Researcher: This site asks a binder to cover nonpolar patches while also satisfying the arginines, lysines and acidic side chains around them. It belongs to a DNA-directed DNA polymerase from an Alphaproteobacteria bacterium, and the sequence may be just one domain.

The target sequence is: MIIKAGAIATLLKRPDPAFSAFLLHGRDEGRIREAAQALVTVFLGAADDPFRLVRLTGSDLRDDPVCLADEAQAISMTGGDRVVQVRNIADTHSGAFETLFENPNATAKVIVEAGELRKGSRLRKLFETLPQTAAMAFYEDNTQSLEELIEAELRAANLRISVDALAYLTSVLGEDRGITRQELAKLVTFMSGGGTRDAPLEVSLADVQSAIGDGNAVTLDQICDATFAGSSDVLAIELKRWNESGQNMISVIRSATNHALRLQLLMAQLGTGGDTELVMRRARPPIHFSRVAAIRMQLRYWNQPKIKQALQLLLEAENHCKTTGYPEIAIAERVLFRIANAARA

The starting minibinder, 93 residues long, is: GLEEVQEIVKELAEIFPDDGDLQRKLRAIQILLENNKTKEGYDILYFLMQQLAWELEELLENGDFEEEEKEIMEEFIKKAKEEVEEYAEEQAQ

Computed backbone of the complex, before any changes:
């Protein structure tokens, strides 16, 4: 049974006796925990009775597939309802609940805490369709569309936005409206020329990418693209940023290895007379639109002998980083600059 | 063509009303289909169509959907791949 958002509060205070099991799912962990606690309190009464409450996790169900059914059919020696509270549940555990609901002797109240369950989840569908089960979703209330929020915030700053920039922002901004407003404030600040304007200034796609794609975050993709394009000046900057963030330099070597393997595969698919655009478009996973030009250039610089040598150098560098006492930063820098120099050779 | 994709996007939005990540991608695709005039916007459009097709393939592989829902998802995957391939052939000239 799907429980409407407006009915959740009432149900938690006075659960329908016909429901024997409750699925609490969504992104709001705090609300899910509060809802689970409310149900436990209602079923156990004013005194929280630890002898009538059993707590299980997804790991318990994996390690002992019958533990859920066993606990749900166990009889309390003191009388009253037993409550089985199950946490860290995901779609992989749906079989245990299917088995539970086929058992007429399972009389305990079962409270299930899960994370976000997408449409098509077997677990979600199971609880939504059975008459003895209640499914409650804990999502943020979206009373305003994201593009309306973006346009309103920018209009308040005497800005307007191009269609492609709006679509890009819509695709990259998350559901947290507080974080969204922070990112838009960064964009507004970025667009500030320090003067007043009679007409709104247009925010372009390039402006959004500069302001939101802020250089405070270093990505492994940027390092790999600079390396395999032979852009040594860019590589130096991006490696410095990565190192200053305190992140593991072995991750850089491993990403470069995976990047080289991907180039090798694309080159094999391209062959001697193939269509570079077609090969890149059929890539799995897809190549991000911002990287298409970079990858096209790399496919022109590299060939099978060069990429095989780069892979060997990366393997040797990783093995050295795994040896105690080796300077990982120096090893990573040396190998990446060697590869960058080879790209342009 | 792209007019068919626009109608399928509306149907997909109804299948996934609670999926914020998909809703944002579907909405971005819709904005570009309705209003875009730039090459940069077409590059974004076709990337989002590829990414959504990939995600729908994974959802179909790992999920349990009604037959009508599967048909709509599979129709998008097919049309998106066709349009993306056609676009890339144009860029190769």
């Amino acid at each position: 049974m799907i429980i409407k958002a407006g009915a959740i509060a009432t149900l938690l205070k006075r659960p329908d006796p016909a429901f024997s099991a409750f699925l609490l799912h969504g992104r709001d962990e705090g609300r899910i925990r509060e809802a689970a606690q409310a149900l436990v309190t209602v079923f156990l009464g004013a005194a929280d009775d630890p002898f009538r409450l059993v707590r299980l996790t997804g790991s318990d169900l994996r390690d002992d597939p019958v533990c859920l059914a066993d606990e749900a059919q166990a009889i309390s020696m003191t009388g009253g309802d037993r409550v089985v509270q199950v946490r860290n549940i995901a779609d992989t555990h749906s079989g245990a609940f299917e088995t539970l609901f086929e058992n007429p002797n399972a009389t305990a109240k079962v409270i299930v805490e899960a994370g976000e369950l997408r449409k098509g989840s077997r677990l979600r569908k199971l609880f939504e369709t059975l008459p003895q089960t209640a499914a409650m979703a804990f999502y943020e209330d979206n009373t305003q569309s994201l593009e309306e929020l973006i346009e309103a915030e920018l209009r308040a700053a005497n800005l307007r936005i191009s269609v492609d920039a709006l679509a890009y922002l819509t695709s990259v901004l998350g559901e947290d409206r507080g974080i969204t407003r922070q990112e838009l404030a960064k964009l507004v600040t970025f667009m500030s020329g320090g003067g007043t304007r009679d007409a709104p200034l247009e925010v372009s796609l390039a402006d959004v990418q500069s302001a939101i794609g802020d250089g405070n975050a270093v990505t492994l993709d940027q390092i790999c693209d600079a390396t395999f394009a032979g852009s040594s000046d860019v590589l130096a900057i991006e490696l410095k940023r990565w190192n200053e963030s305190g992140q593991n330099m072995i991750s850089v070597i491993r990403s470069a290895t995976n990047h080289a393997l991907r180039l090798q595969l694309l080159m094999a698919q391209l062959g001697t007379g193939g269509d570079t655009e077609l090969v890149m478009r059929r890539a799995r996973p897809p190549i991000h639109f911002s990287r298409v030009a970079a990858i096209r250039m790399q496919l022109r610089y590299w060939n099978q002998p060069k990429i095989k040598q780069a892979l060997q150098l990366l393997l040797e560098a990783e093995n050295h980083c795994k040896t105690t006492g080796y300077p990982e930063i120096a090893i990573a820098e040396r190998v990446l600059f060697r590869i960058a120099n080879a790209a342009r050779a | 063509g792209l007019e068919e994709v626009q109608e399928i996007v509306k149907e997909l939005a109804e299948i996934f009303p609670d999926d914020g990540d998909l809703q944002r991608k579907l909405r971005a695709i819709q904005i570009l289909l309705e209003n875009n005039k730039t090459k940069e916007g077409y590059d974004i459009l076709y990337f989002l169509m590829q990414q959504l097709a990939w995600e729908l393939e994974e959802l179909l592989e790992n999920g349990d959907f009604e037959e009508e829902e599967k048909e709509i998802m599979e129709e998008f995957i097919k049309k998106a791949k066709e349009e993306v391939e056609e676009y890339a052939e144009e860029q190769a000239q």

How do they fit together?

Modeller: The structures and binding effects are all computed rather than measured, and may be mistaken. The binder's second helix lies across target A167, T170 and S171. Its third helix meets the target stretch from R284 to F289, and its fourth reaches target L278, R281 and R282. Acidic residues in the binder's loops form salt bridges with target R118, R124 and K125.

Researcher: The first step is F47Y, in the binder's third helix, where the phenylalanine rests against target P286, I287, H288 and F289. What does adding a hydroxyl do?

Modeller: The mutant is predicted to bind more tightly, so it becomes the parent, the design on which further mutations are made. Tyrosine keeps the same neighbours. Elsewhere, binder Q50 gains a hydrogen bond and packing with target R281, and binder A88 meets target E277. The ring's contacts don't explain the gain, though a small adjustment of the interface might.

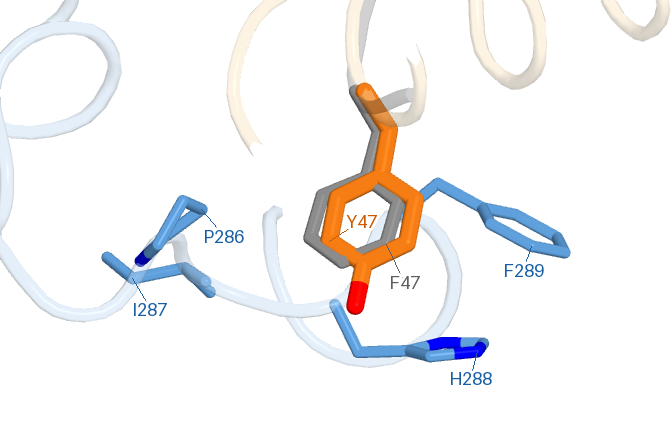
F47Y beside target P286, I287, H288 and F289, with the old side chain gray, the new one orange and target residues blue. Dashes in these pictures mark polar contacts in a single prediction; some don't hold up in repeat predictions, and the text doesn't count them.

Researcher: Binder G41, in the same helix, only grazes target D164. How does G41N fare?

Modeller: It is far less likely to bind, by the model, and is dropped. No reliable bound arrangement emerges, so there are no new contacts to interpret. There may be too little room here for an asparagine side chain.

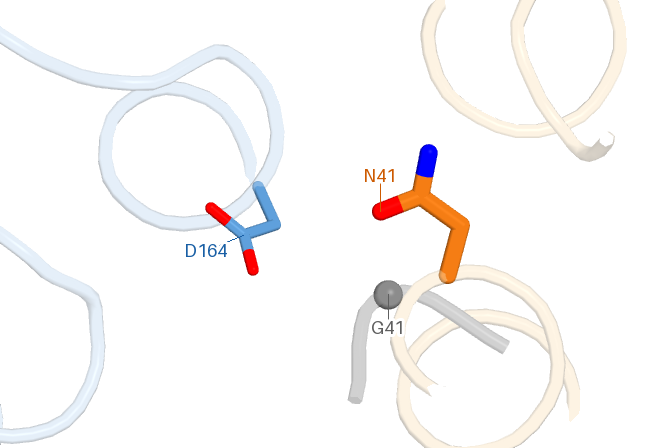
G41N shown with target D164.

Researcher: In the binder's second helix, A28 sits against target A167 and S171. What happens with A28G?

Modeller: Predicted affinity decreases, and alanine stays. Glycine makes only faint contact with target A167 and T170, and hydrogen bonds from binder T38 to target D164 and from binder Q50 to target R281 disappear. The methyl group probably fills a small space, and alanine also supports a helix better than glycine does.

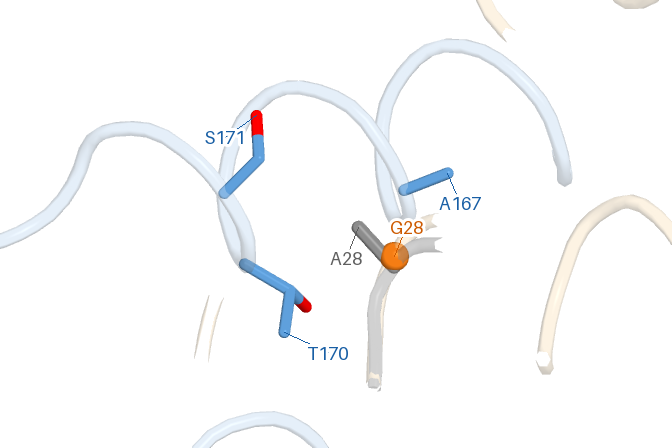
A28G with target A167, T170 and S171.

Researcher: A turn earlier, binder R24 touches target L146 and G174 and hydrogen-bonds to the backbone of target L173. What about R24I?

Modeller: That is a large predicted loss, and the parent is unchanged. The mutant cannot be placed on the target with any certainty. Isoleucine has neither arginine's reach nor its side-chain hydrogen-bond donors, so it plausibly removes an anchor to the target backbone.

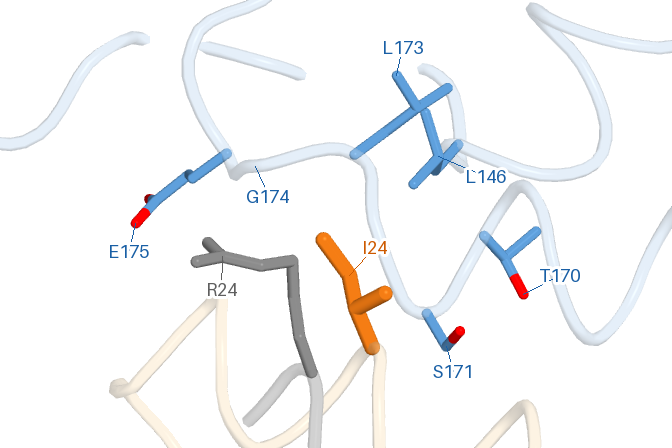
R24I among target L146, T170, S171, L173, G174 and E175.

Researcher: I31R puts a charge on that helix, where the isoleucine contacts target E147, L166 and A167. What is the effect?

Modeller: It is predicted to impair binding and is not kept. Arginine forms a salt bridge with target E151 and still touches L166. However, binder R24 loses its contacts with target L173 and G174, and binder R27 leaves target T170. The longer side chain may disturb its neighbours more than an ion pair can repay.

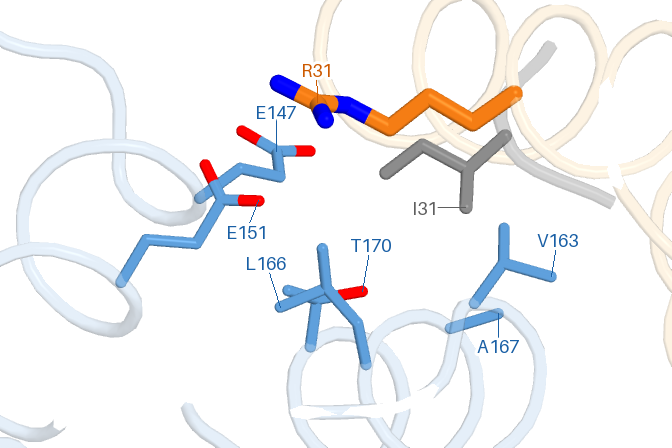
I31R with target E147, E151, V163, L166, A167 and T170.

Researcher: Back in the third helix, binder Q51 just brushes target P286. What does Q51M do?

Modeller: Predicted affinity increases, and Q51M joins F47Y in the parent. Methionine settles against target P286. A proline ring offers a hydrocarbon surface, which likely suits a flexible nonpolar side chain better than an amide that is costly to remove from water.

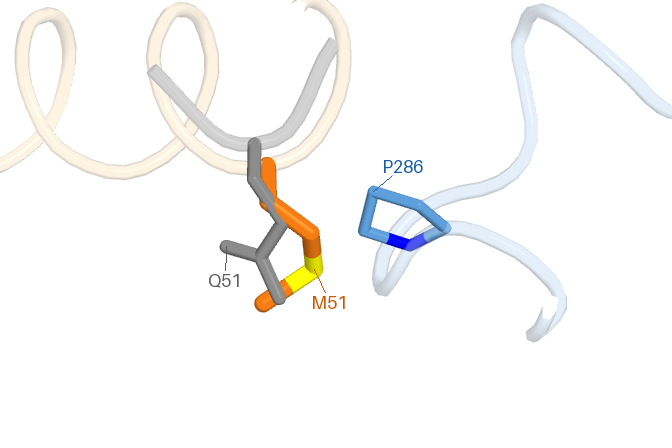
Q51M next to target P286.

Researcher: Binder G63, in the loop after that helix, makes marginal contact with target G120. And G63Y?

Modeller: The model makes binding much less likely, so glycine remains. There is no trustworthy placement for this mutant. The loop may need backbone angles that favor glycine, or the ring may simply not fit beside the target.

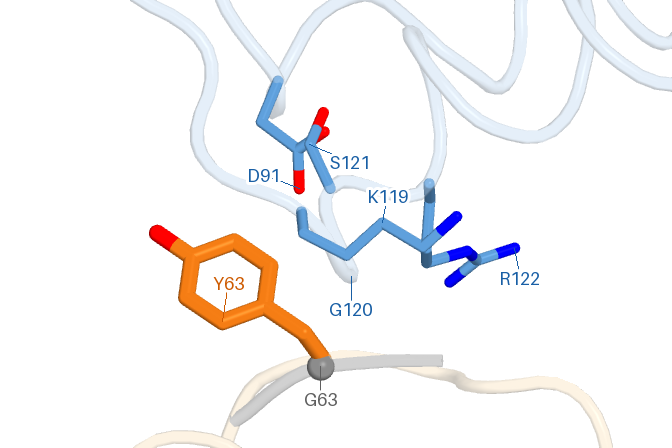
G63Y, with the variant laid onto the parent's pose, near target D91, K119, G120, S121 and R122.

Researcher: In the same loop, binder F65 lies against target K119 and G120. How does F65Q come out?

Modeller: It is predicted to bind far more weakly and is set aside. Glutamine only skims target R118. Another binder loop suffers too: F16 loses target K119, D18 loses target Y139, and D19 loses its salt bridge with target R118. This suggests that the aromatic ring helps seat both loops.

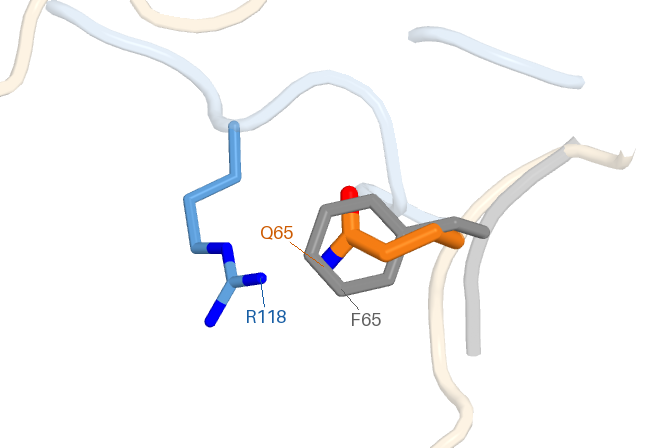
F65Q, with the old binder laid onto the new pose, near target R118.

Researcher: Binder L26, in the second helix, has no consistent contact with the target. What follows from L26M?

Modeller: A predicted loss, so leucine is retained. Methionine makes no lasting target contact either, and the contacts don't explain the result. A change in the binder's internal packing is one possibility.

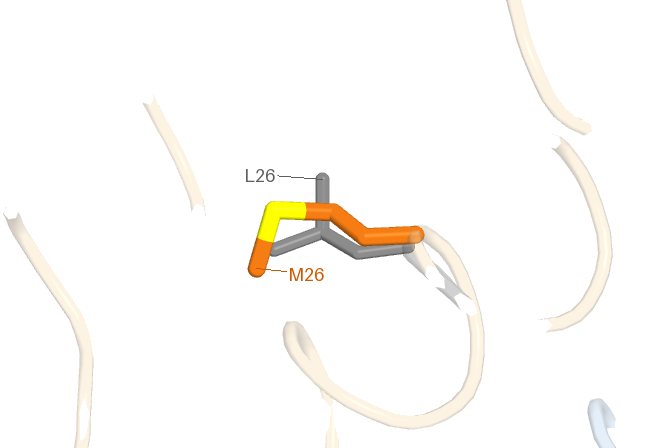
L26M, with no target residue close enough to be drawn.

Researcher: Binder T38, in the loop between the second and third helices, hydrogen-bonds to target D164. What is the prediction for T38I?

Modeller: Predicted affinity decreases sharply, and threonine stays. Isoleucine hardly reaches target D164, and binder D21 ends up near the like-charged target E175. Binder D18, A28 and I31 also lose contact with target Y139, S171 and A167, respectively. Both side chains are beta-branched, so the missing hydroxyl is a likely cause.

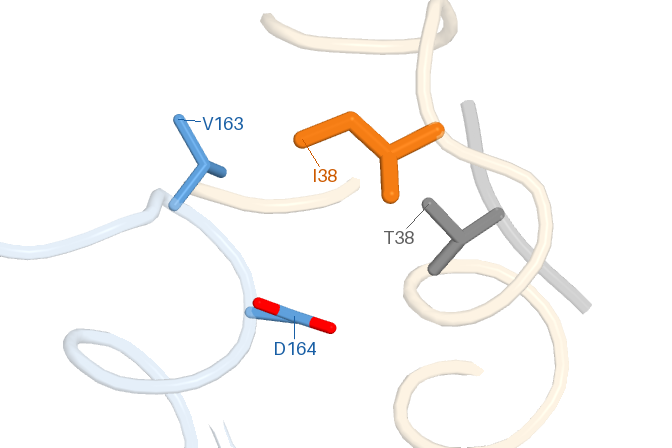
T38I beside target V163 and D164.

Researcher: The next step returns to binder I31, which in the current parent rests on target A167. What does I31M give?

Modeller: It is predicted to bind more weakly and is not carried forward. Methionine spreads over target E147, L166, A167 and T170, but binder R27, A28 and Q50 lose their packing with target T170, S171 and R281, respectively. As with arginine, a longer side chain seems to reach new partners at the expense of the surrounding fit.

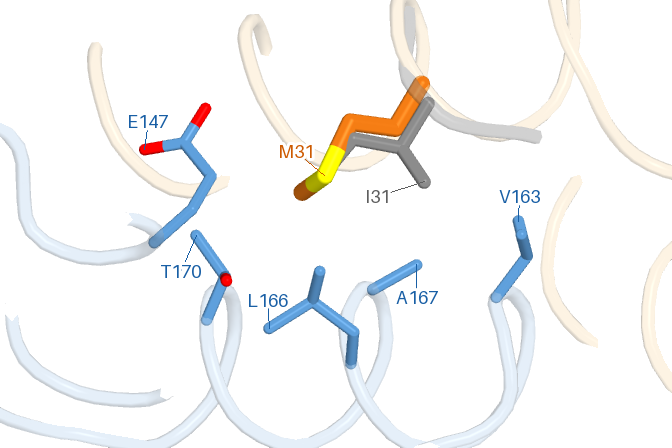
I31M with target E147, V163, L166, A167 and T170.

Researcher: Binder I44, in the third helix, touches target D164, L205 and F289. I44L moves the branch in its side chain. With what result?

Modeller: It is predicted to improve binding and enters the parent alongside F47Y and Q51M. Leucine keeps target F289 and trades D164 and L205 for A167 and Y168. Binder L32 now meets target D164, while binder D18 loses target Y139. Since the two isomers are similarly hydrophobic, shape is the likely reason.

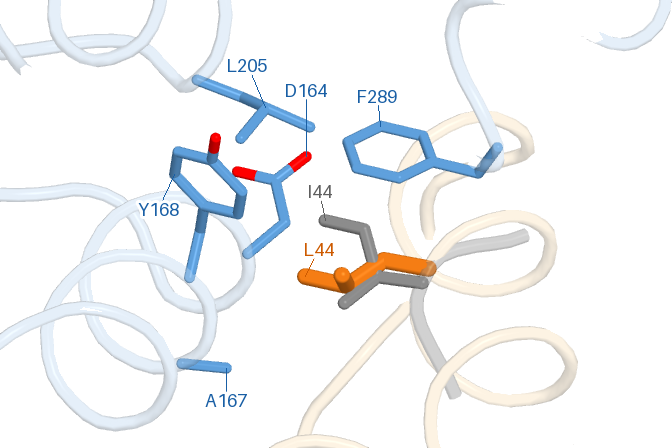
I44L among target D164, A167, Y168, L205 and F289.

Researcher: Binder A28 now contacts target A167, T170 and S171. What about A28W?

Modeller: That brings a large predicted loss, and the parent stands. Tryptophan hydrogen-bonds to target E147 and lies against V163, L166 and A167. New contacts also appear elsewhere, but binder R24 loses its hydrogen bond to target L173, and binder D18 its salt bridge with target R124. Together with A28G, this suggests a space sized for a methyl group, where a bulky ring shifts the binder.

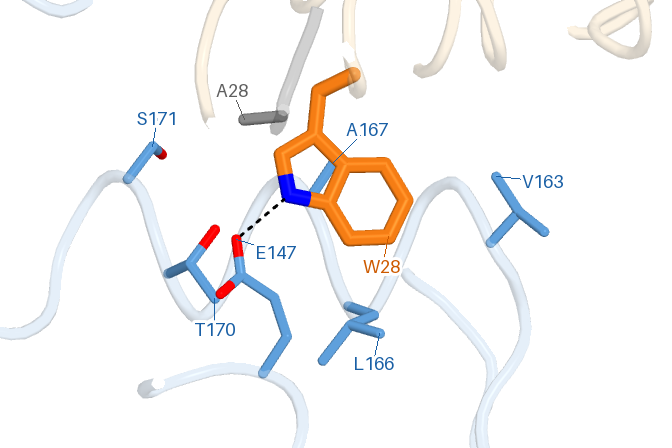
A28W with target E147, V163, L166, A167, T170 and S171.

Researcher: Binder N62, at the end of the third helix, has no persistent target contact. How does N62D do?

Modeller: Predicted affinity is about the same, and the parent keeps asparagine. Aspartate also finds no steady partner, although binder D18 regains target Y139 and binder I31 touches target E147. The added charge probably sits too far from the target to matter much.

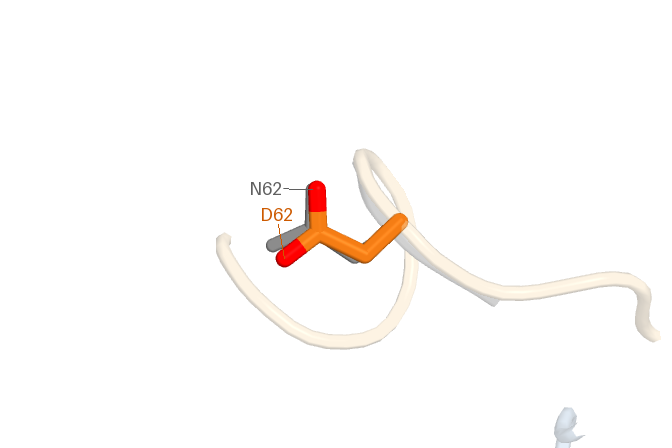
N62D, with no target residue near enough to be shown.

Researcher: Which design is best overall?

Modeller: The one carrying I44L, F47Y and Q51M. It is predicted to bind much more tightly than the starting design, and its interface is modelled with confidence.

Its sequence is: GLEEVQEIVKELAEIFPDDGDLQRKLRAIQILLENNKTKEGYDLLYYLMQMLAWELEELLENGDFEEEEKEIMEEFIKKAKEEVEEYAEEQAQ

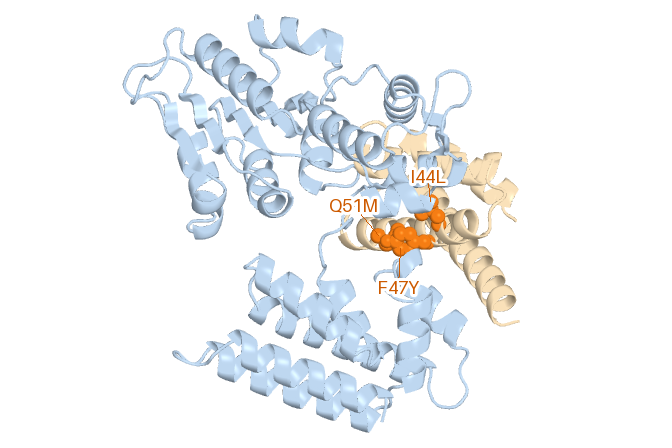
The whole final complex, with the target pale blue, the binder pale orange and the side chains changed by I44L, F47Y and Q51M as orange spheres.

Researcher: So what does this target want from a binder?

Modeller: The predictions favor well-fitted nonpolar and aromatic side chains on the binder's third helix: leucine at 44 against target A167, Y168 and F289, tyrosine at 47 along target P286 to F289, and methionine at 51 on target P286. On the second helix they favor a small alanine at 28 and a compact isoleucine at 31, with leucine kept at 26.

They also favor keeping binder R24 and T38 as hydrogen-bond donors to the target L173 backbone and target D164, and the ring of binder F65 against target K119 and G120. Salt bridges from binder D18, D19, D64 and E66 to the target's basic patch are present in the final model, though no step changes those residues.

The changes to avoid, by these predictions, are adding bulk at binder G41, G63 or A28, removing the methyl at 28, lengthening residue 31, making the polar anchors nonpolar, and making F65 polar. A mutation that adds contacts of its own can still lower predicted affinity, so judge it by the whole interface.